# Fitting a minibinder to a staphylococcal helix-turn-helix domain

How do you cover a protein surface where leucines and aromatic rings lie right beside glutamines and a lysine? Burying the oily groups is generally favorable, but every polar group buried with them gives up water and needs a new partner. That is the problem posed by our target, a SarA/SarZ/Rot-like helix-turn-helix transcriptional regulator from Staphylococcus.

Here is the target sequence, which may be one domain of the protein: MQSPMTQTSESIFYYELHRKQLLNQVKKHYDLKLNDLLFLKHLLACDSTCIPLYQVKRNLTFSLMEVHKSLTTLTDQRIIGKKRSNEDERKVFITLTEEQIEKIKQLLNEFEVLQQNVLQGMN

And here is the starting design, a minibinder of 64 residues: SLAARIAFLVGSSLDYHLLQHRVIREARRARRDPGGRAEFEAARRELARYTDERVARLEREARQ

Modelled complex:
């Protein structure tokens, strides 16, 4: 019988091993990183088709570089859109069509499947 | 083990990561600005609440 401390150490190693596998699967299937998925999850939670970028910056607590990288990646893949204010081009808005929202929901559901697949690969 | 699988499912979830990032950022802010302690404590409580609720739900589902 293993002690609770041994099981705890085994759980930590179990997590670290599978975290890398999960992130590799996300990169392989979608050419995305975890931050990109977090960005998308936040956007769906806003329940809006036009979201100011400054709101994302405030709420996700990402660095400015991390926000910019995700914005660029997601826009380049056409998963989201963006536009600038006519009055102040420094103000960026994220735009979502209904089709993009449904695609994002599908992508986030597929991430949950990847989580389960990583667990099954160890059994 | 069931505990290891539950820890992985909770710890790899997007909501857990978002809440964890918020805790870390509020902790850094509170070190620079003592007025930020209330927001840090609120973030910590929210992460703990989410974690406890998800673990409890997954444990119930495993018993069925």
């Amino acid at each position: 019988m293993q002690s609770p401390m041994t099981q705890t150490s085994e759980s930590i190693f179990y997590y670290e091993l599978h975290r890398k596998q999960l992130l590799n699967q996300v990169k392989k299937h979608y050419d995305l990183k975890l931050n990109d998925l977090l960005f998308l999850k936040h956007l769906l939670a806003c329940d809006s088709t036009c979201i100011p970028l400054y709101q994302v910056k405030r709420n996700l607590t990402f660095s400015l570089m991390e926000v910019h990288k995700s914005l660029t990646t997601l826009t380049d893949q056409r998963i989201i859109g963006k536009k600038r204010s006519n009055e102040d081009e420094r103000k960026v808005f994220i735009t979502l069509t209904e089709e993009q929202i449904e695609k994002i929901k599908q992508l986030l559901n597929e991430f949950e499947v990847l989580q389960q697949n990583v667990l099954q690969g160890m059994n | 083990s069931l505990a290891a699988r539950i820890a992985f499912l909770v710890g790899s979830s997007l909501d857990y990561h978002l809440l964890q990032h918020r805790v870390i950022r509020e902790a850094r802010r509170a070190r620079r600005d003592p007025g930020g302690r209330a927001e840090f404590e609120a973030a910590r409580r929210e992460l703990a609440r989410y974690t406890d609720e998800r673990v409890a739900r997954l444990e119930r589902e495993a018993r069925q």

Every structure and binding effect here is a computed estimate that only experiment could confirm.

In the starting model, two binder helices meet the target. On helix 1, Phe8 nestles among target Tyr15, His18, Leu22, Gln115, Val118 and Leu119, while Ser12 hydrogen-bonds to target Gln115. On helix 2, Leu14, His17 and Leu18 gather around target Leu38, and binder Asp15 forms a salt bridge with target Lys41.

In each round, a script mutates the best binder so far, which we call the baseline, and we compare the result with it.

## 1. Leu14→Tyr + Arg25→Thr

Both mutations are on helix 2. Leu14 rests against target Leu37, Leu38, Lys41 and Phe111, while Arg25 only grazes target Thr61.

The pair comes out far behind in the prediction, and the baseline stands. The model finds no convincing placement for the binder, so we have no new contacts to read. Tyrosine may be too bulky and polar for the leucine's niche, but we cannot separate the two mutations.

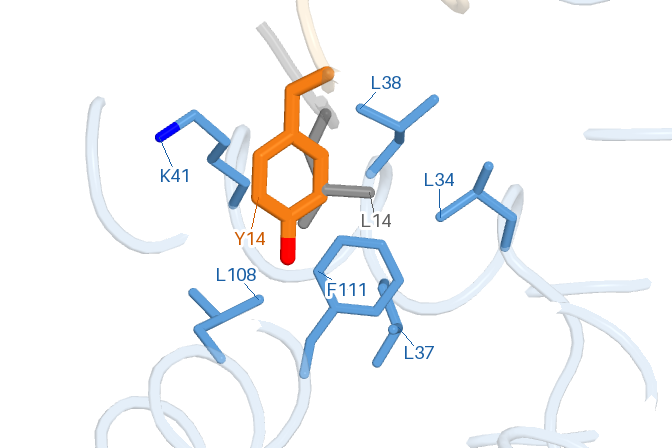
Leu14→Tyr, with the old side chain in gray, the new one in orange, and target residues including Leu37, Leu38, Lys41 and Phe111 in blue. Only one of the repeated predictions is pictured each time, with dashes for its possible hydrogen bonds; the text follows the consensus of the predictions, so the two can differ.

## 2. His21→Ile

His21, also on helix 2, makes glancing contact with target Leu38, Leu60 and Thr61. We swap its polar ring for a branched hydrocarbon.

Computed binding goes up, and Ile21 joins the baseline. It settles against target Leu60 and Thr61, probably because a leucine and a threonine methyl group make better company for isoleucine than for histidine.

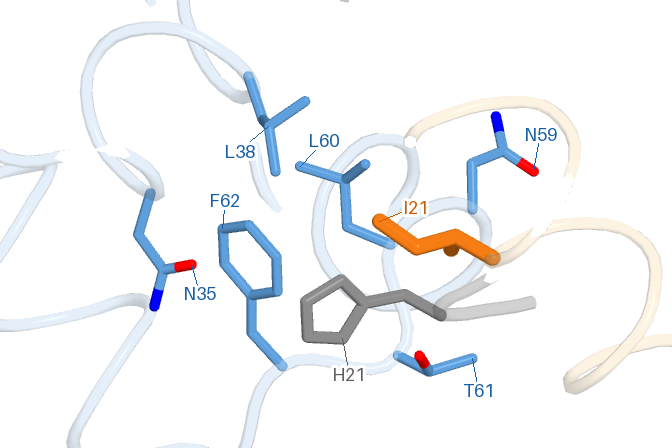
His21→Ile near target Leu38, Leu60 and Thr61.

## 3. Ala27→Gly

Farther along helix 2, we remove the methyl group of Ala27, which has no lasting contact with the target.

The prediction is about level, so we keep alanine. Glycine finds no partner either, and any cost from its greater flexibility does not show.

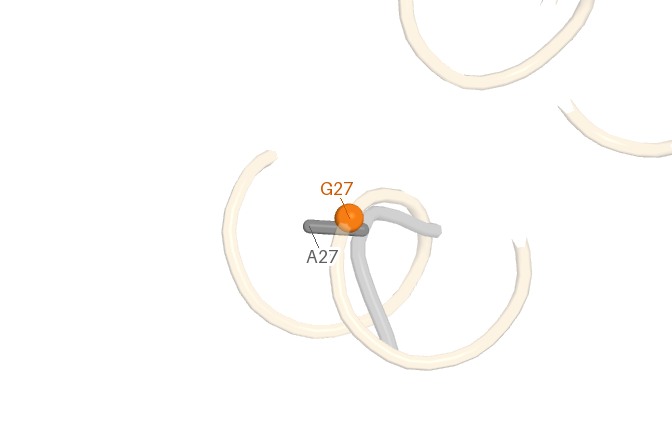
Ala27→Gly, with no target residue near enough to draw.

## 4. Leu18→Gln

In the baseline, Leu18 on helix 2 lies against target Leu38, Lys41 and His42. Glutamine is similar in size but ends in an amide.

This variant is predicted to bind worse and is set aside. Gln18 keeps target Leu38 and hydrogen-bonds to the backbone of target Asn59, but loses the other packing. Elsewhere, binder Leu14 and His17 gain contacts around target Leu34, while binder Leu9, Ile21 and Arg25 lose interactions with target Gln115, Leu60 and Asn59, respectively. The gains apparently fail to repay the losses.

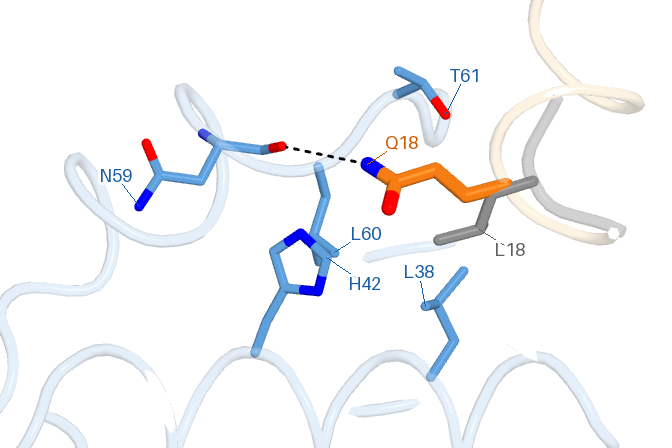
Leu18→Gln near target Leu38, His42 and Asn59, with the old binder laid onto the new pose.

## 5. Leu9→Glu

Now we turn to helix 1 and put a negative charge in place of Leu9, which leans on target Gln115, Gln116 and Leu119.

Computed binding goes down sharply, so leucine stays. Yet the contacts look respectable: Glu9 touches target Leu119, hydrogen-bonds to target Gln116 and has a backbone hydrogen bond with target Gln115. They do not explain the drop. One possibility is the cost of stripping water from a carboxylate beside a hydrophobic patch.

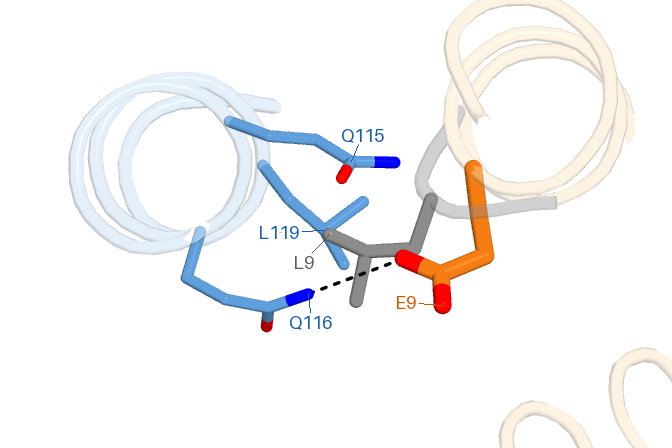
Leu9→Glu beside target Gln115, Gln116 and Leu119.

## 6. Leu9→Met

We take the same leucine, against the same target glutamines and Leu119, and try flexible, nonpolar methionine.

It is predicted to bind about as well, and the baseline is unchanged. Met9 keeps target Gln115 and Leu119 but not Gln116, while binder His17 and Thr51 pick up target Leu34 and Pro4, respectively. Set beside glutamate, this suggests that hydrophobic character matters more here than exact shape.

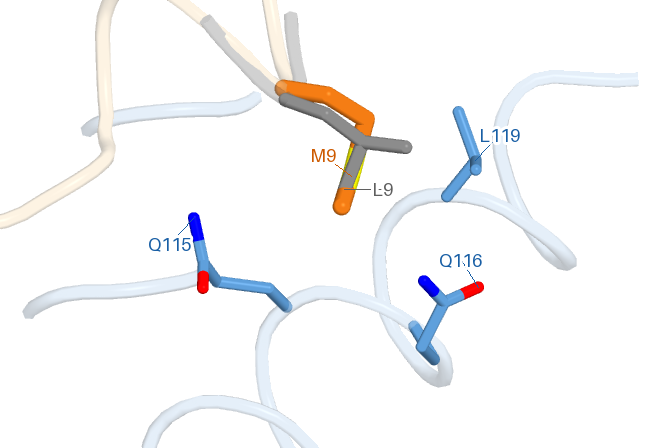
Leu9→Met beside target Gln115, Gln116 and Leu119.

## 7. Ile24→Glu

Ile24 on helix 2 has no consistent partner on the target. Here too, we trade a hydrocarbon for a carboxylate.

The variant comes out ahead in the prediction and becomes the baseline. Glu24 has no consistent partner either, so contacts cannot account for the gain. Perhaps glutamate suits an exposed position, or steadies the helix by pairing with nearby binder arginines.

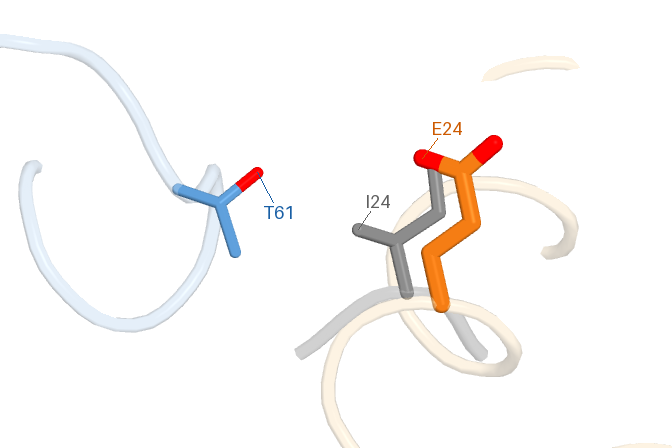
Ile24→Glu, shown with target Thr61.

## 8. Arg5→Glu + Gly11→Leu

On helix 1, we reverse one charge and add one side chain. In the baseline, Arg5 touches target Leu119, and Gly11 makes a backbone hydrogen bond to target Tyr15.

The double mutant is predicted to bind better, and we carry both mutations forward. Glu5 lies against target Tyr14 and Leu119. Leu11 packs with target Met5 and Tyr15 in place of the hydrogen bond, and binder Ala3, Ile6 and Val55 now meet target Pro4. Wider nonpolar contact with the target's N-terminal segment is a plausible reason, though neither mutation can take the credit alone.

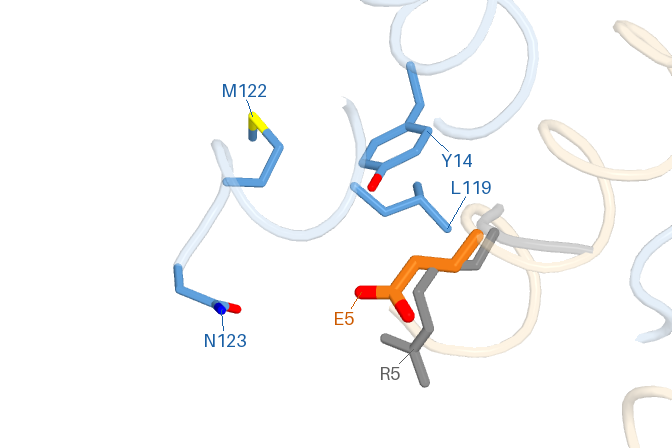
Arg5→Glu near target Tyr14, Leu119, Met122 and Asn123.

## 9. Arg28→His

Arg28 on helix 2 just brushes target Thr61. Histidine is shorter and mostly neutral.

Computed binding hardly moves, and we keep arginine. His28 makes no persistent contact, which suggests that the light touch was worth little.

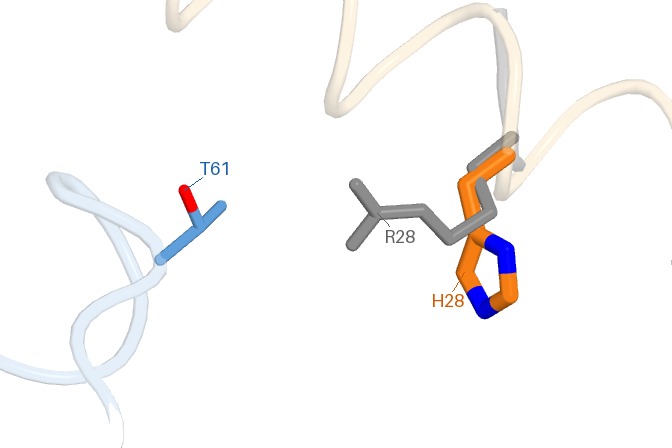
Arg28→His, shown with target Thr61.

## 10. Ala4→Thr + Arg28→Phe

We enlarge Ala4, which sits against target Tyr14 from helix 1, and put an aromatic ring in place of Arg28, at the fringe of target Thr61.

The prediction is roughly a tie, and neither mutation is kept. Thr4 still meets target Tyr14, and Phe28 finds no stable partner. Both positions seem tolerant, although opposing effects could be cancelling.

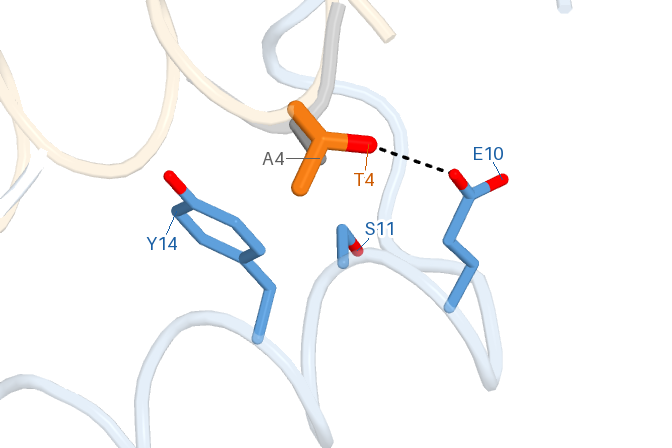
Ala4→Thr near target Glu10, Ser11 and Tyr14.

## 11. Glu5→Tyr

Glu5 on helix 1 contacts target Tyr14 and Leu119. What happens if we offer those neighbors an aromatic ring?

Computed binding goes down, so glutamate remains. Tyr5 retains target Leu119 but loses Tyr14, and binder His17 loses target Leu34. The ring may fit poorly here, or the negative charge may be useful; nonpolar neighbors alone do not guarantee a home for an aromatic group.

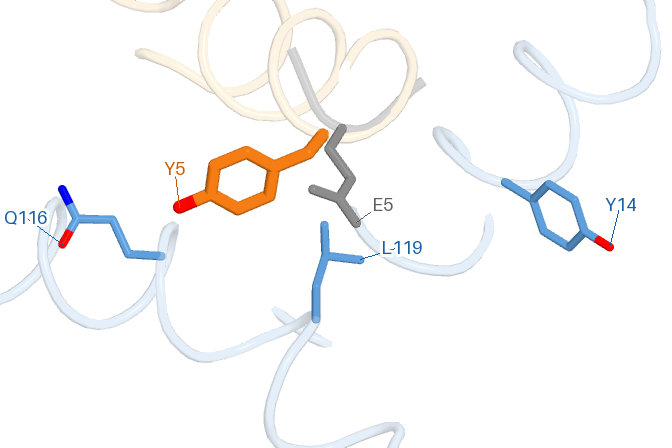
Glu5→Tyr near target Tyr14, Gln116 and Leu119.

## 12. Leu14→Tyr + Asp15→Glu

Back on helix 2, Leu14 sits among target Leu37, Leu38, Lys41 and Phe111, and binder Asp15 pairs with that lysine. Both side chains grow, and the negative charge is preserved.

The result is predicted to bind far worse and is discarded. No reliable bound arrangement emerges. Both variants carrying Tyr14 have now fared this way, which points toward crowding at that position. Still, tyrosine has not been tested alone, and the longer acid could also upset the salt bridge.

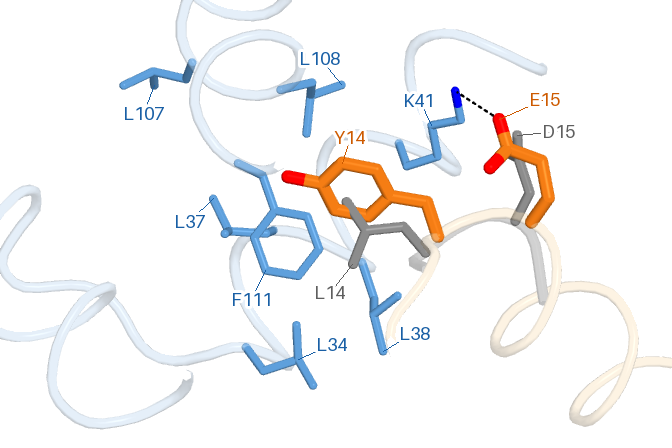
Leu14→Tyr + Asp15→Glu near target Leu37, Leu38, Lys41 and Phe111.

## 13. Arg25→Ala

In the present baseline, Arg25 on helix 2 hydrogen-bonds to the backbone of target Asn59 and lies along target Thr61. We cut it back to a methyl group.

Alanine comes out behind in the prediction and is dropped. The hydrogen bond is gone, and only a faint contact with target Thr61 survives. Alanine is probably too short to engage this loop.

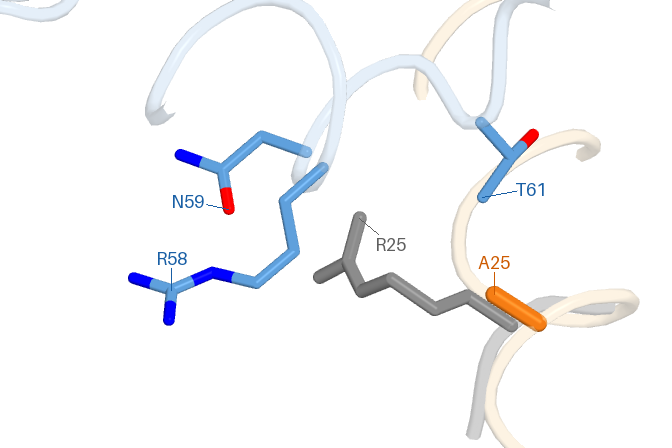
Arg25→Ala near target Arg58, Asn59 and Thr61.

## 14. Ser13→His

Ser13 lies in the loop between binder helices 1 and 2, scarcely touching target Gln115. Histidine puts a ring there.

Computed binding falls steeply, and we retain serine. His13 actually gains packing and a hydrogen bond with target Glu112, so the contacts do not explain the result. The turn may need a small residue to position the helices on either side.

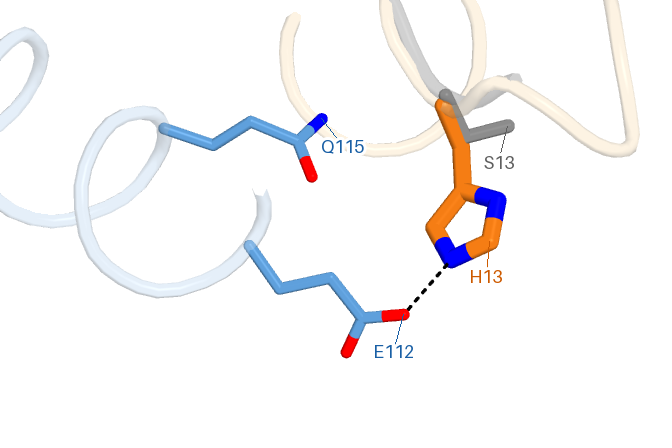
Ser13→His beside target Glu112 and Gln115.

## 15. Ala7→Arg + Leu9→Ala

On helix 1, one side chain grows and another shrinks. Ala7 lightly touches target Pro4 and Met5. Binder Leu9 covers target Gln115, Gln116 and Leu119, with a backbone hydrogen bond to that Gln115.

This pair lands far behind in the prediction and is not kept. The model cannot place the binder with confidence. Arginine might crowd the target's N-terminal segment, and alanine probably gives up hydrophobic packing; either or both could be responsible.

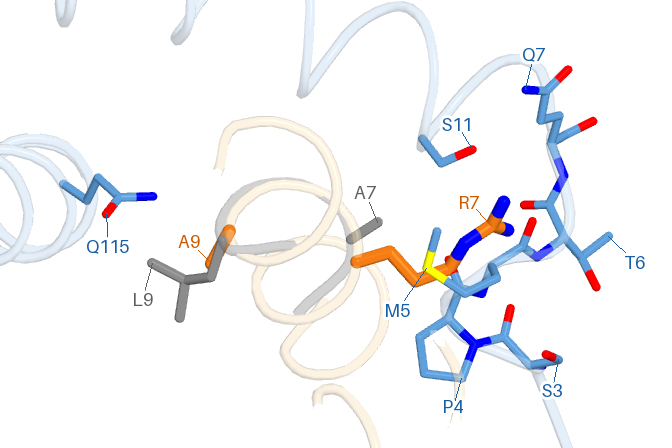
Ala7→Arg + Leu9→Ala near target Pro4, Met5 and Gln115, with the variant laid onto the earlier design's pose.

## 16. Ser12→Pro

Ser12, at the end of helix 1, hydrogen-bonds to target Gln115. We replace it with proline.

The variant is predicted to bind much worse, leaving the baseline in place. There is no trustworthy complex to inspect. Proline lacks both the hydroxyl and the backbone NH, and it restricts the chain, so it may remove the hydrogen bond and distort the helix end together.

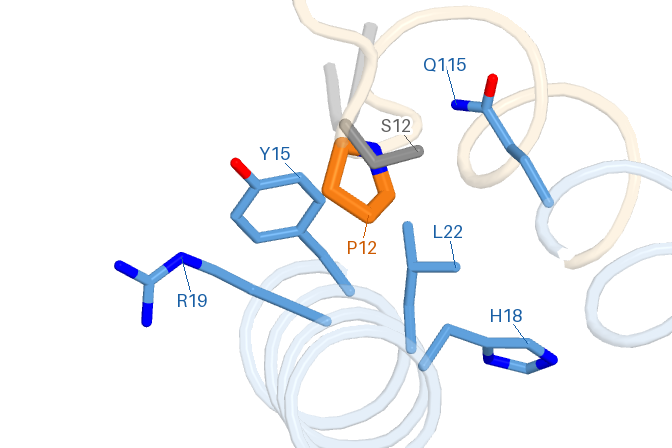
Ser12→Pro near target Tyr15, His18, Arg19, Leu22 and Gln115.

## 17. Arg25→Asn

We return to Arg25, which reaches from helix 2 to the backbone of target Asn59 and to Thr61. Asparagine is shorter and neutral, but can still donate a hydrogen bond.

Computed binding goes down, and arginine stays. Asn25 preserves the bond to target Asn59 but loses the packing against Thr61. Together with the alanine result, this suggests that arginine's length, or perhaps its charge, matters beyond the hydrogen bond.

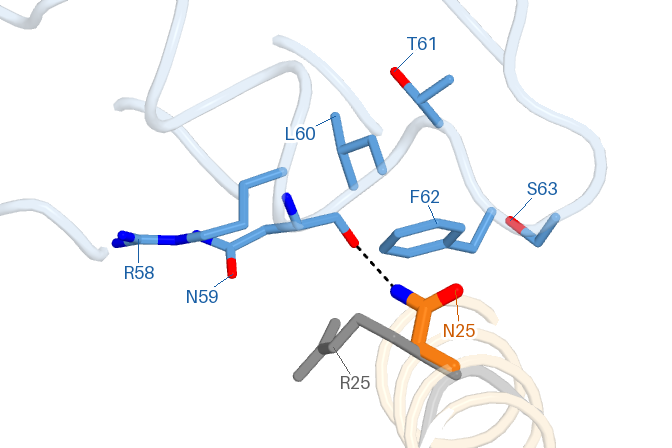
Arg25→Asn near target Arg58, Asn59, Leu60 and Thr61.

## What this target wants

The best design overall carries Arg5→Glu + Gly11→Leu + His21→Ile + Ile24→Glu. It is predicted to bind far better than the starting design, with a confidently modelled interface.

Here is its sequence: SLAAEIAFLVLSSLDYHLLQIRVEREARRARRDPGGRAEFEAARRELARYTDERVARLEREARQ

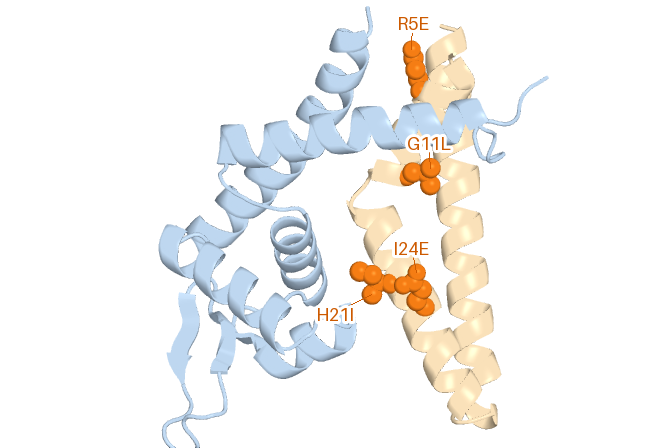
The whole final complex, with the target in pale blue, the binder in pale orange and side chains that differ from the start as orange spheres.

On binder helix 1, the predictions favor a hydrophobic face. Phe8, never mutated here, sits in a broad patch that includes target Tyr14, Tyr15 and Leu119. Binder position 9 takes leucine or methionine, and Ser12 supplies a hydrogen bond to target Gln115. Binder Glu5 and Leu11 are favored as a pair, in a design where helices 1 and 3 also cover target Pro4 and Met5.

On helix 2, they favor aliphatic side chains: Leu14 and Leu18 around target Leu38, and Ile21 against target Leu60. Polar links flank them, from binder Asp15 to target Lys41 and from the long binder Arg25 to the target loop at Asn59 and Thr61. Off the interface, glutamate is preferred to isoleucine at binder position 24, while positions 4, 27 and 28 appear to tolerate the changes tried.

The predictions argue against glutamate at binder position 9, glutamine at 18, tyrosine at 5, proline at 12, histidine at 13, short side chains at 25 and, less certainly, tyrosine at 14. Across this site, they favor preserving close nonpolar packing and the small residues at the turn over adding a hydrogen bond at their expense.